The target was a bacterial GIY-YIG domain-containing protein.

Target sequence: MKKGGHVYIMANRYRGTIYIGVTSSLPHRVLQHRTGAGSDFCAQYGCDQLVLAERFNSIDEAIQREKQLKKWNRDWKIRLIEEQNPDWEDRFADLVML

Starting minibinder sequence: MKELLKFLKKKYKKYNIKGVLRDEDLIIVLVEIKKKSEKEFEKLAKKIAKDVIKYLGLKEVKVKPYRSKYKGKPMMLLPLGEGDDYNLPLIKN

Modelled complex:
Amino acid sequence: MKKGGHVYIMANRYRGTIYIGVTSSLPHRVLQHRTGAGSDFCAQYGCDQLVLAERFNSIDEAIQREKQLKKWNRDWKIRLIEEQNPDWEDRFADLVML
Amino acid sequence: MKELLKFLKKKYKKYNIKGVLRDEDLIIVLVEIKKKSEKEFEKLAKKIAKDVIKYLGLKEVKVKPYRSKYKGKPMMLLPLGEGDDYNLPLIKN
Repeated sequence: MKKGGHVYIMANRYRGTIYIGVTSSLPHRVLQHRTGAGSDFCAQYGCDQLVLAERFNSIDEAIQREKQLKKWNRDWKIRLIEEQNPDWEDRFADLVML
Repeated sequence: MKELLKFLKKKYKKYNIKGVLRDEDLIIVLVEIKKKSEKEFEKLAKKIAKDVIKYLGLKEVKVKPYRSKYKGKPMMLLPLGEGDDYNLPLIKN
């Protein structure tokens, strides 16, 4: 059975500190980050805003994308975010509306 | 979740219940809010949470309302989790 996956980016402010992750359960994982139960990095730097998410049909494809993105320099990551989210708005609410 | 959304919209006509999402044991309700008092915000969140718990027959959930935005409008984002991995305050049915 096909579960799918997401690569996602958390941030603490406009063009601030970012965290790149991968998950098969995006709403659950983002909530963990927001409550401090996610990564130590997100808790330490306050990265509680979901600024980008890319969906893939399989978790394996999402993992490969995450590896690509982690090799990108910061300017490329910012450009990727701003193509769909120029103001770095928290997009957690968008997940509920989908 | 469409049925839960219809129920909440009917009961909470004075508010704009925008959506409901379920992801495994996590339920998230999104509400457009007009007032920004912390007491009113928390009171509304508790009322909605209790209705969702009762509607779905849940035993206990963890709840923490968050202020959020959607297309520039202020929102309450209300997660309701049954598991322990959300680090949310607990409300029992």

All complexes described here were modelled, and every binding outcome is a prediction from those models rather than a measurement.

The first design changed the binder from Y to D at position 66, K to I at 69 and L to R at 88. Y66 had rested against target R34 and L88 against target T35, while K69 grazed target D90 and A93. Predicted affinity decreased relative to the starting binder, which remained the incumbent. No reliable pose emerged; replacing two packing side chains with charges may have been the cost.

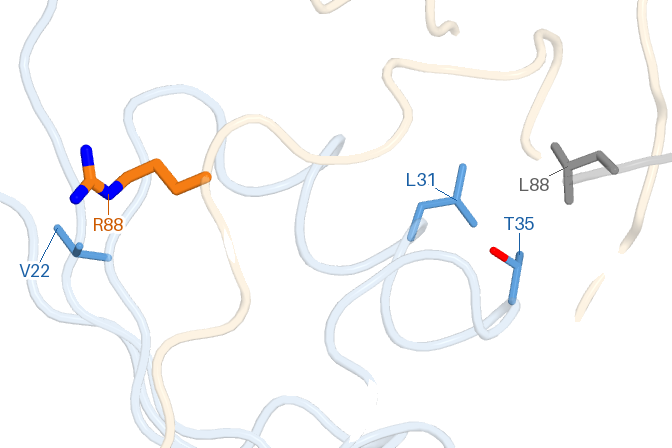
L to R at position 88, overlaid on the earlier pose near target V22, L31 and T35, with the old side chain gray, the new one orange and target residues blue. Dashes in these pictures mark polar contacts in a single prediction; the text goes by what most predictions agree on, which may be fewer bonds.

Next came L to P at position 21 and D to E at 85. L21 had packed against target P27, L95 and V96; D85 only brushed target H28, Q32 and A37. The calculation strongly disfavored the pair and could not place the binder with confidence. Proline lacks a backbone NH, so it probably disturbed the strand as well as removing a hydrophobic contact.

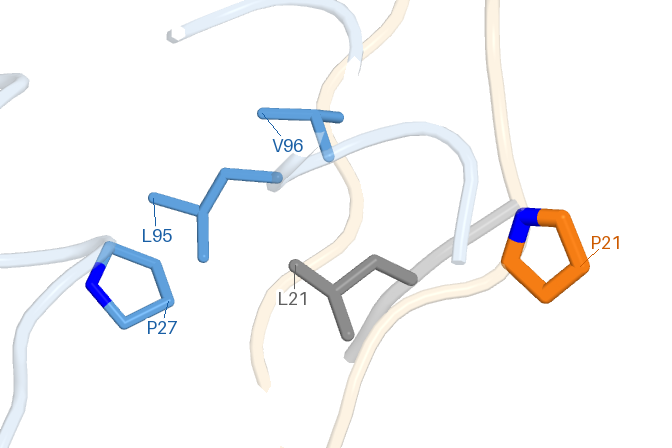
L to P at position 21, with target P27, L95 and V96.

D to N at position 25 was paired with Y to F at 66. D25 sat in a loop just within reach of target H28, and Y66 lay on target R34. This design was superior by the score and became the incumbent. N25 remained marginal, while F66 packed on target L31 as well as R34. A ring without a hydroxyl may suit that leucine better, although neither substitution was tested alone.

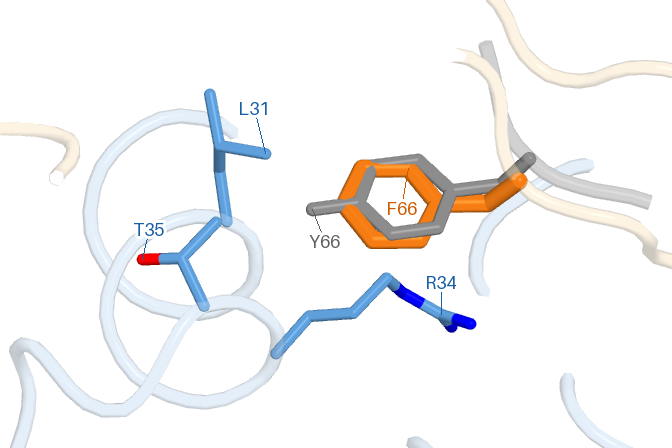
Y to F at position 66, with target L31, R34 and T35.

Two leucines on one binder strand were then replaced: L to Q at position 26 and L to S at 30. L26 had covered target P27, H28 and L31, and L30 target A93, V96 and M97. The modelled interaction got much weaker, with no dependable pose. Polar side chains were presumably poor partners for these largely nonpolar patches.

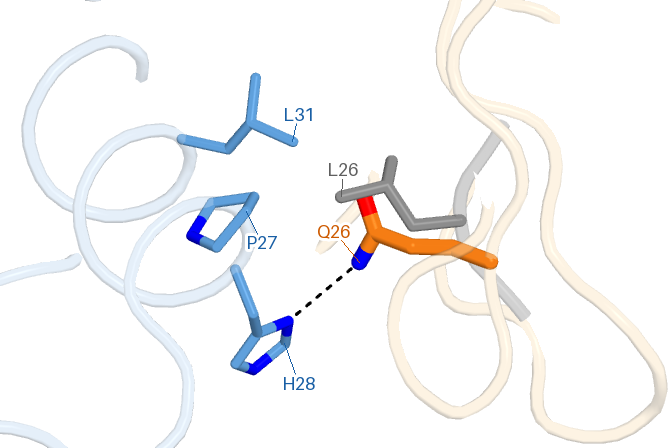
L to Q at position 26, with target P27, H28 and L31.

The following design carried K to F at position 18 and I to V at 28. K18 had leaned on target M97, and I28 on target F92 and V96. It was expected to be a weaker binder than the incumbent. F18 still met M97, but V28 reached only V96, and binder Y86 lost its packing on target Q32 and its backbone hydrogen bond to T35. Which substitution was responsible remained unclear.

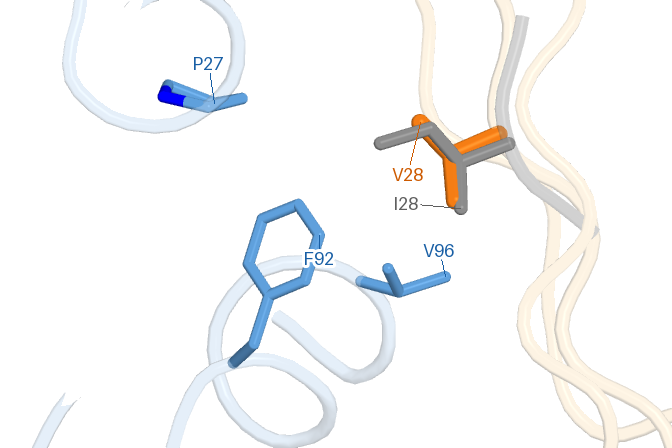
I to V at position 28, with target P27, F92 and V96.

L to M at position 30 came with Y to V at 86. L30 had touched target A93, V96 and M97. Y86 had packed on target H28, L31 and Q32 and formed hydrogen bonds with H28 and T35. Predicted affinity was about the same, and the incumbent stayed. M30 preserved the leucine's contacts, whereas V86 barely reached the target, and binder F66 picked up target F92. The tyrosine may have been dispensable, or its loss offset.

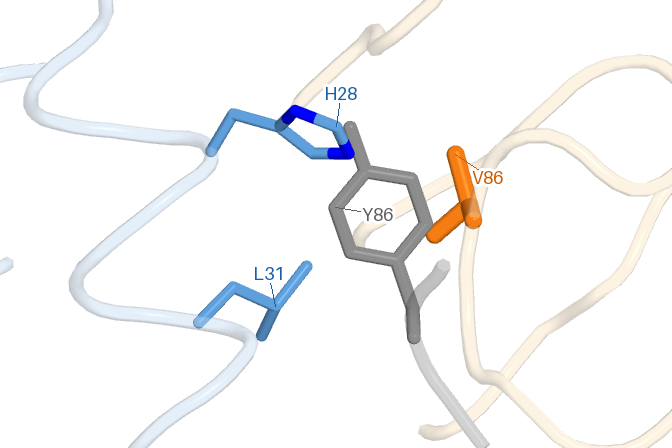
Y to V at position 86, with the old binder overlaid on the new pose near target H28 and L31.

Another design combined F to L at position 66 with L to Y at 77. F66 had packed on target L31 and R34, and L77 on target F92. The result was inferior by the score. L66 touched target T35 instead, while Y77 kept F92 and added packing and a hydrogen bond at target A93. Losing the ring at 66 may have outweighed those additions.

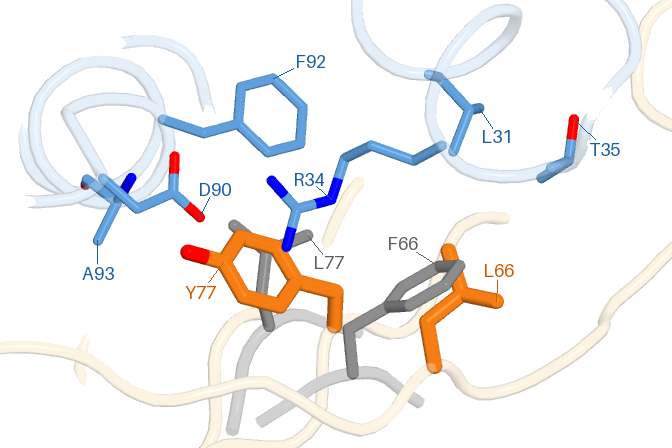
L to Y at position 77 and F to L at 66, with target L31, R34, T35, D90, F92 and A93.

The substitutions N to T at position 25 and P to M at 79 followed. N25 had hardly touched target H28, whereas P79 sat against target L31. Predicted affinity fell sharply, and the pose was uncertain. Methionine may have been too long for the space proline filled, though the altered loop could also have contributed.

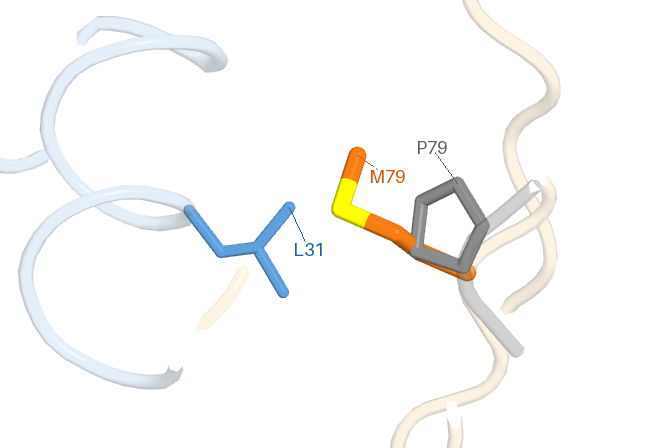
P to M at position 79, with target L31.

F to K at position 66 was then joined by L to F at 77, replacing the ring on target L31 and R34 and the leucine on target F92. This design was heavily disfavored by the calculation and gave no trustworthy pose. Lysine would bring a positive charge near R34, and phenylalanine might crowd the neighboring surface.

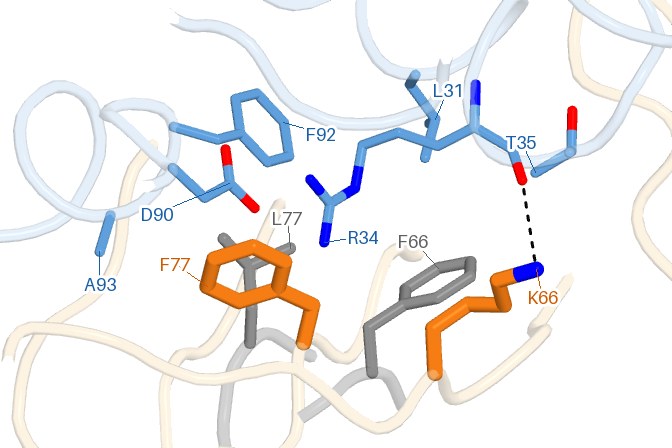
L to F at position 77 and F to K at 66, with target L31, R34, T35, D90, F92 and A93.

Two lightly engaged residues changed next: S to M at position 68 and D to M at 85. S68 had skimmed target D90 and A93, and D85 target Q32 and A37. The modelled interaction got stronger, making this the incumbent. In a shifted pose, M68 packed on target D90 and M85 on L31. Binder Y70 gained a hydrogen bond to target D94, binder K71 a backbone bond to target E89, and binder L77 packing on target R34, while binder Y86 left target H28. The longer, nonpolar side chains probably bridged gaps at the interface edge.

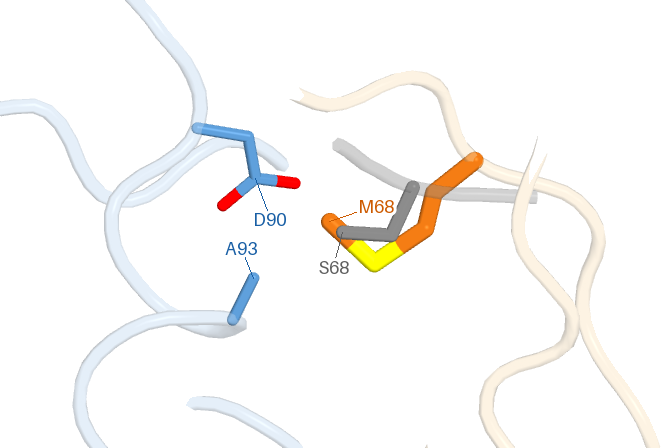
S to M at position 68, with target D90 and A93.

Y to F at position 86 accompanied L to I at 90. Y86 now lay on target L31 and T35, with a backbone hydrogen bond to Q32, and L90 touched target R29. The score was essentially unchanged, so neither was kept. F86 retained L31 and the backbone bond, and I90 retained R29, suggesting that the tyrosine hydroxyl added little.

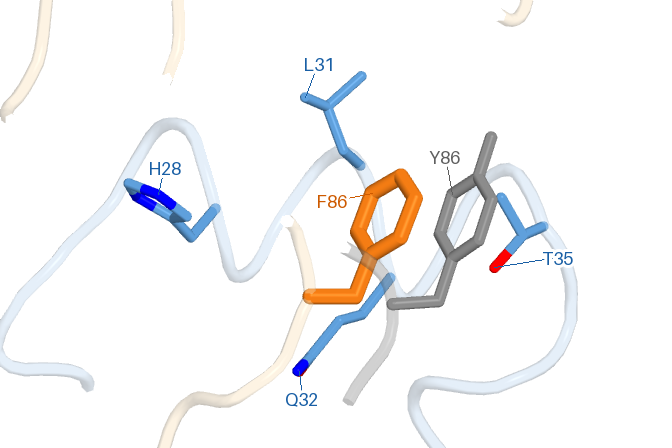
Y to F at position 86, with target H28, L31, Q32 and T35.

The next design introduced K to E at position 18 and L to K at 30. Both old residues had packed on target M97, and L30 also on A93 and V96. It was expected to be a far weaker binder. K30 hydrogen-bonded to the backbone of target A93 and V96, but both new residues lost M97, as did binder Y70. The polar bonds apparently could not repay the lost hydrophobic packing.

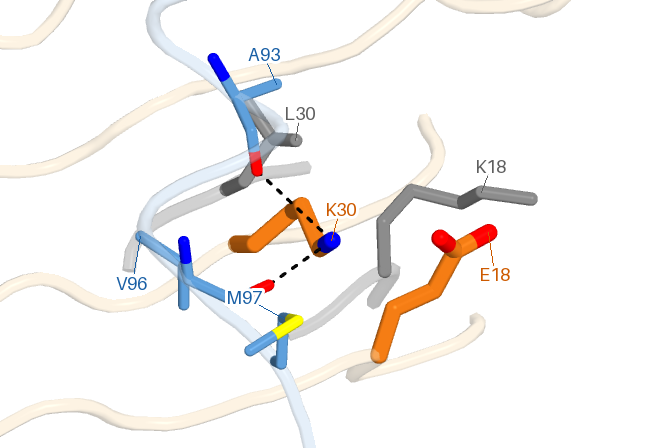
L to K at position 30 and K to E at 18, with target A93, V96 and M97.

D to E at position 23, E to Q at 24 and I to V at 28 were made together. D23 had packed on target P27 and H28, with a backbone hydrogen bond to H28, which E24 barely reached. I28 lay on target F92 and V96. The calculation favored this design, and it took over as incumbent. E23 kept the packing without the bond, Q24 stayed peripheral, and V28 again gave up F92. These contacts did not explain the gain, and V28 had now appeared in both a favored and a disfavored design.

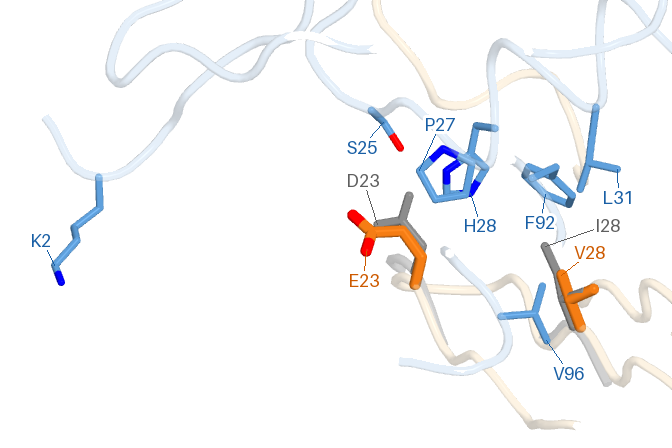
D to E at position 23 and I to V at 28, with target K2, S25, P27, H28, L31, F92 and V96.

L to V at position 26 was combined with L to E at 88. L26 had spanned target P27, H28 and L31, and L88 had come to rest on H28. Predicted affinity decreased. V26 held only H28, E88 made no lasting contact, and binder E23 slipped off that histidine. Valine was probably too short to cover the patch, though the glutamate may have shared the blame.

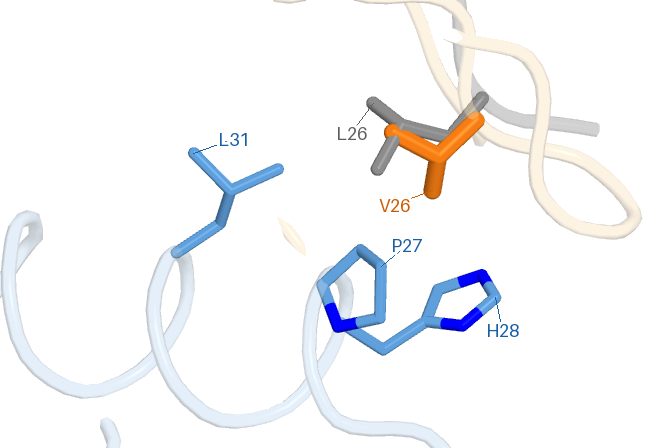
L to V at position 26, with target P27, H28 and L31.

Then came F to G at position 66 and P to A at 89. F66 had been packing on target R34 and T35, while P89 just brushed target Q32. The modelled interaction got weaker. Neither replacement kept a steady contact. Glycine removed the ring altogether and may also have loosened the strand.

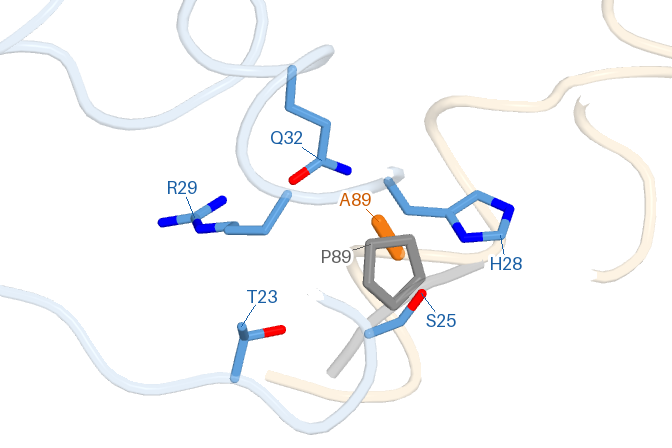
P to A at position 89, with target T23, S25, H28, R29 and Q32.

L to Q at position 77 was tried with L to K at 90. L77 had packed on target R34 and F92, and L90 only grazed target S24. The design was far inferior by the score. Q77 kept both partners and even hydrogen-bonded to R34, while K90 found no steady partner. The contacts alone did not account for the drop, but burying an amide beside F92 may have been costly.

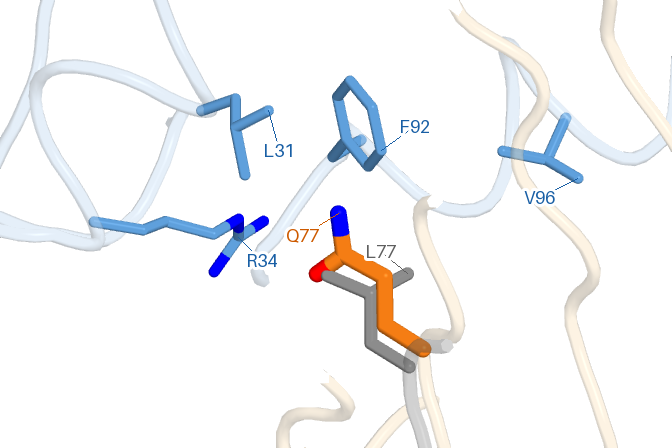
L to Q at position 77, with target L31, R34, F92 and V96.

K to R at position 18 and K to E at 71 replaced a lysine packed on target M97 and another whose backbone hydrogen-bonded to target E89. The calculation disfavored the pair. Both contacts survived, so they offered no explanation, though E71 might have been repelled by the similarly charged E89.

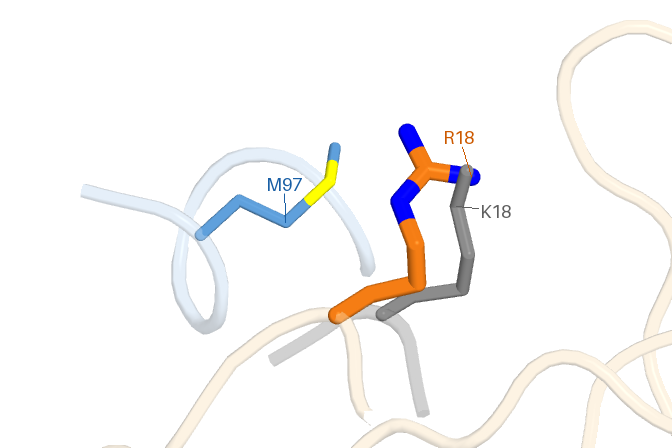
K to R at position 18, with target M97.

G to A at position 19 came with L to H at 26. G19 had lain at the fringe of target V96 and M97, and L26 on target P27, H28 and L31. Predicted affinity dropped steeply, and no convincing pose was found. Histidine probably matched the patch poorly, as the other replacements for L26 seemed to, although the added methyl at 19 could also have interfered.

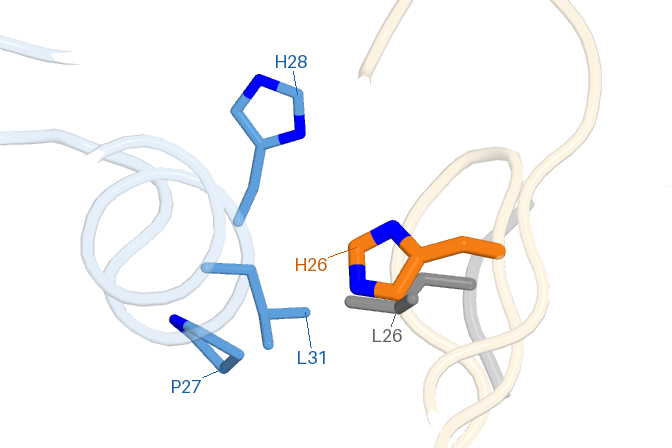
L to H at position 26, with target P27, H28 and L31.

K to Y at position 71 was paired with P to K at 74. K71 had offered a backbone hydrogen bond to target E89, and P74 had no steady contact. The design was expected to be a stronger binder and became the incumbent. Y71 kept the bond and also packed on E89, while K74 made no lasting contact. Elsewhere, binder L90, I91 and K92 settled on target H28, I59 and R29, respectively. The added packing plausibly helped, but neither substitution was isolated.

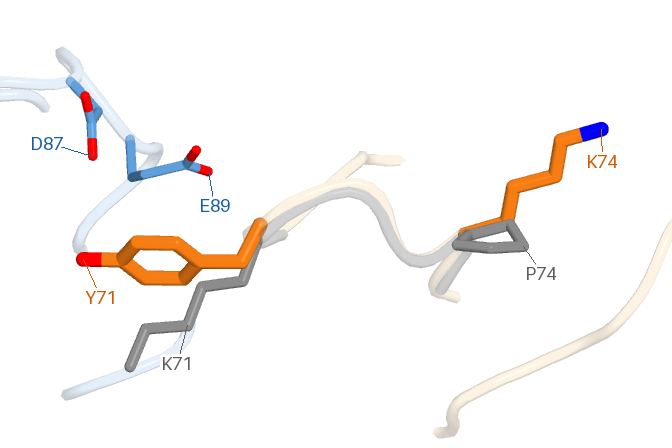
K to Y at position 71 and P to K at 74, with target D87 and E89.

That design was the best overall, with a confidently modelled interface and a predicted affinity far above that of the starting binder. It carried E23, Q24, N25, V28, F66, M68, Y71, K74 and M85.

Final sequence: MKELLKFLKKKYKKYNIKGVLREQNLIVVLVEIKKKSEKEFEKLAKKIAKDVIKYLGLKEVKVKPFRMKYYGKKMMLLPLGEGDMYNLPLIKN

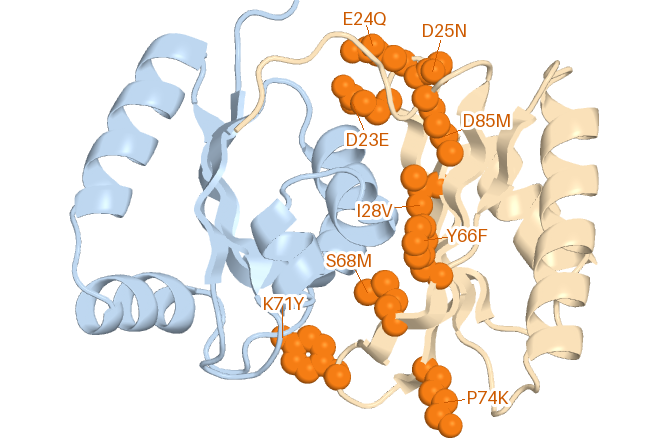
The final complex, with the target pale blue, the binder pale orange and side chains that differ from the start as orange spheres.

For this target, the predictions favor hydrophobic binder strands laid across two helical patches, one around target P27, H28 and L31, the other around F92, A93, V96 and M97. Binder L21, L26, V28, L30, L77 and P79 carried that packing, with leucine preferred at 21, 26 and 77, and methionine apparently tolerated at 30. They also favor phenylalanine at binder position 66 against target R34, and lysine at 18 against target M97. At the edge, binder M68, Y70 and Y71 suited the target stretch from E89 to D94, while the binder's tail added hydrogen bonds to target Y19, V22, T23, S24 and E66. Binder position 86 appeared forgiving.

Because substitutions came in groups, these preferences are inferences. The predictions argue against polar or charged replacements in the hydrophobic center, proline at binder position 21, shortening L26, enlarging L77 or P79, and removing the ring at 66. New hydrogen bonds did not rescue designs that gave up a central leucine.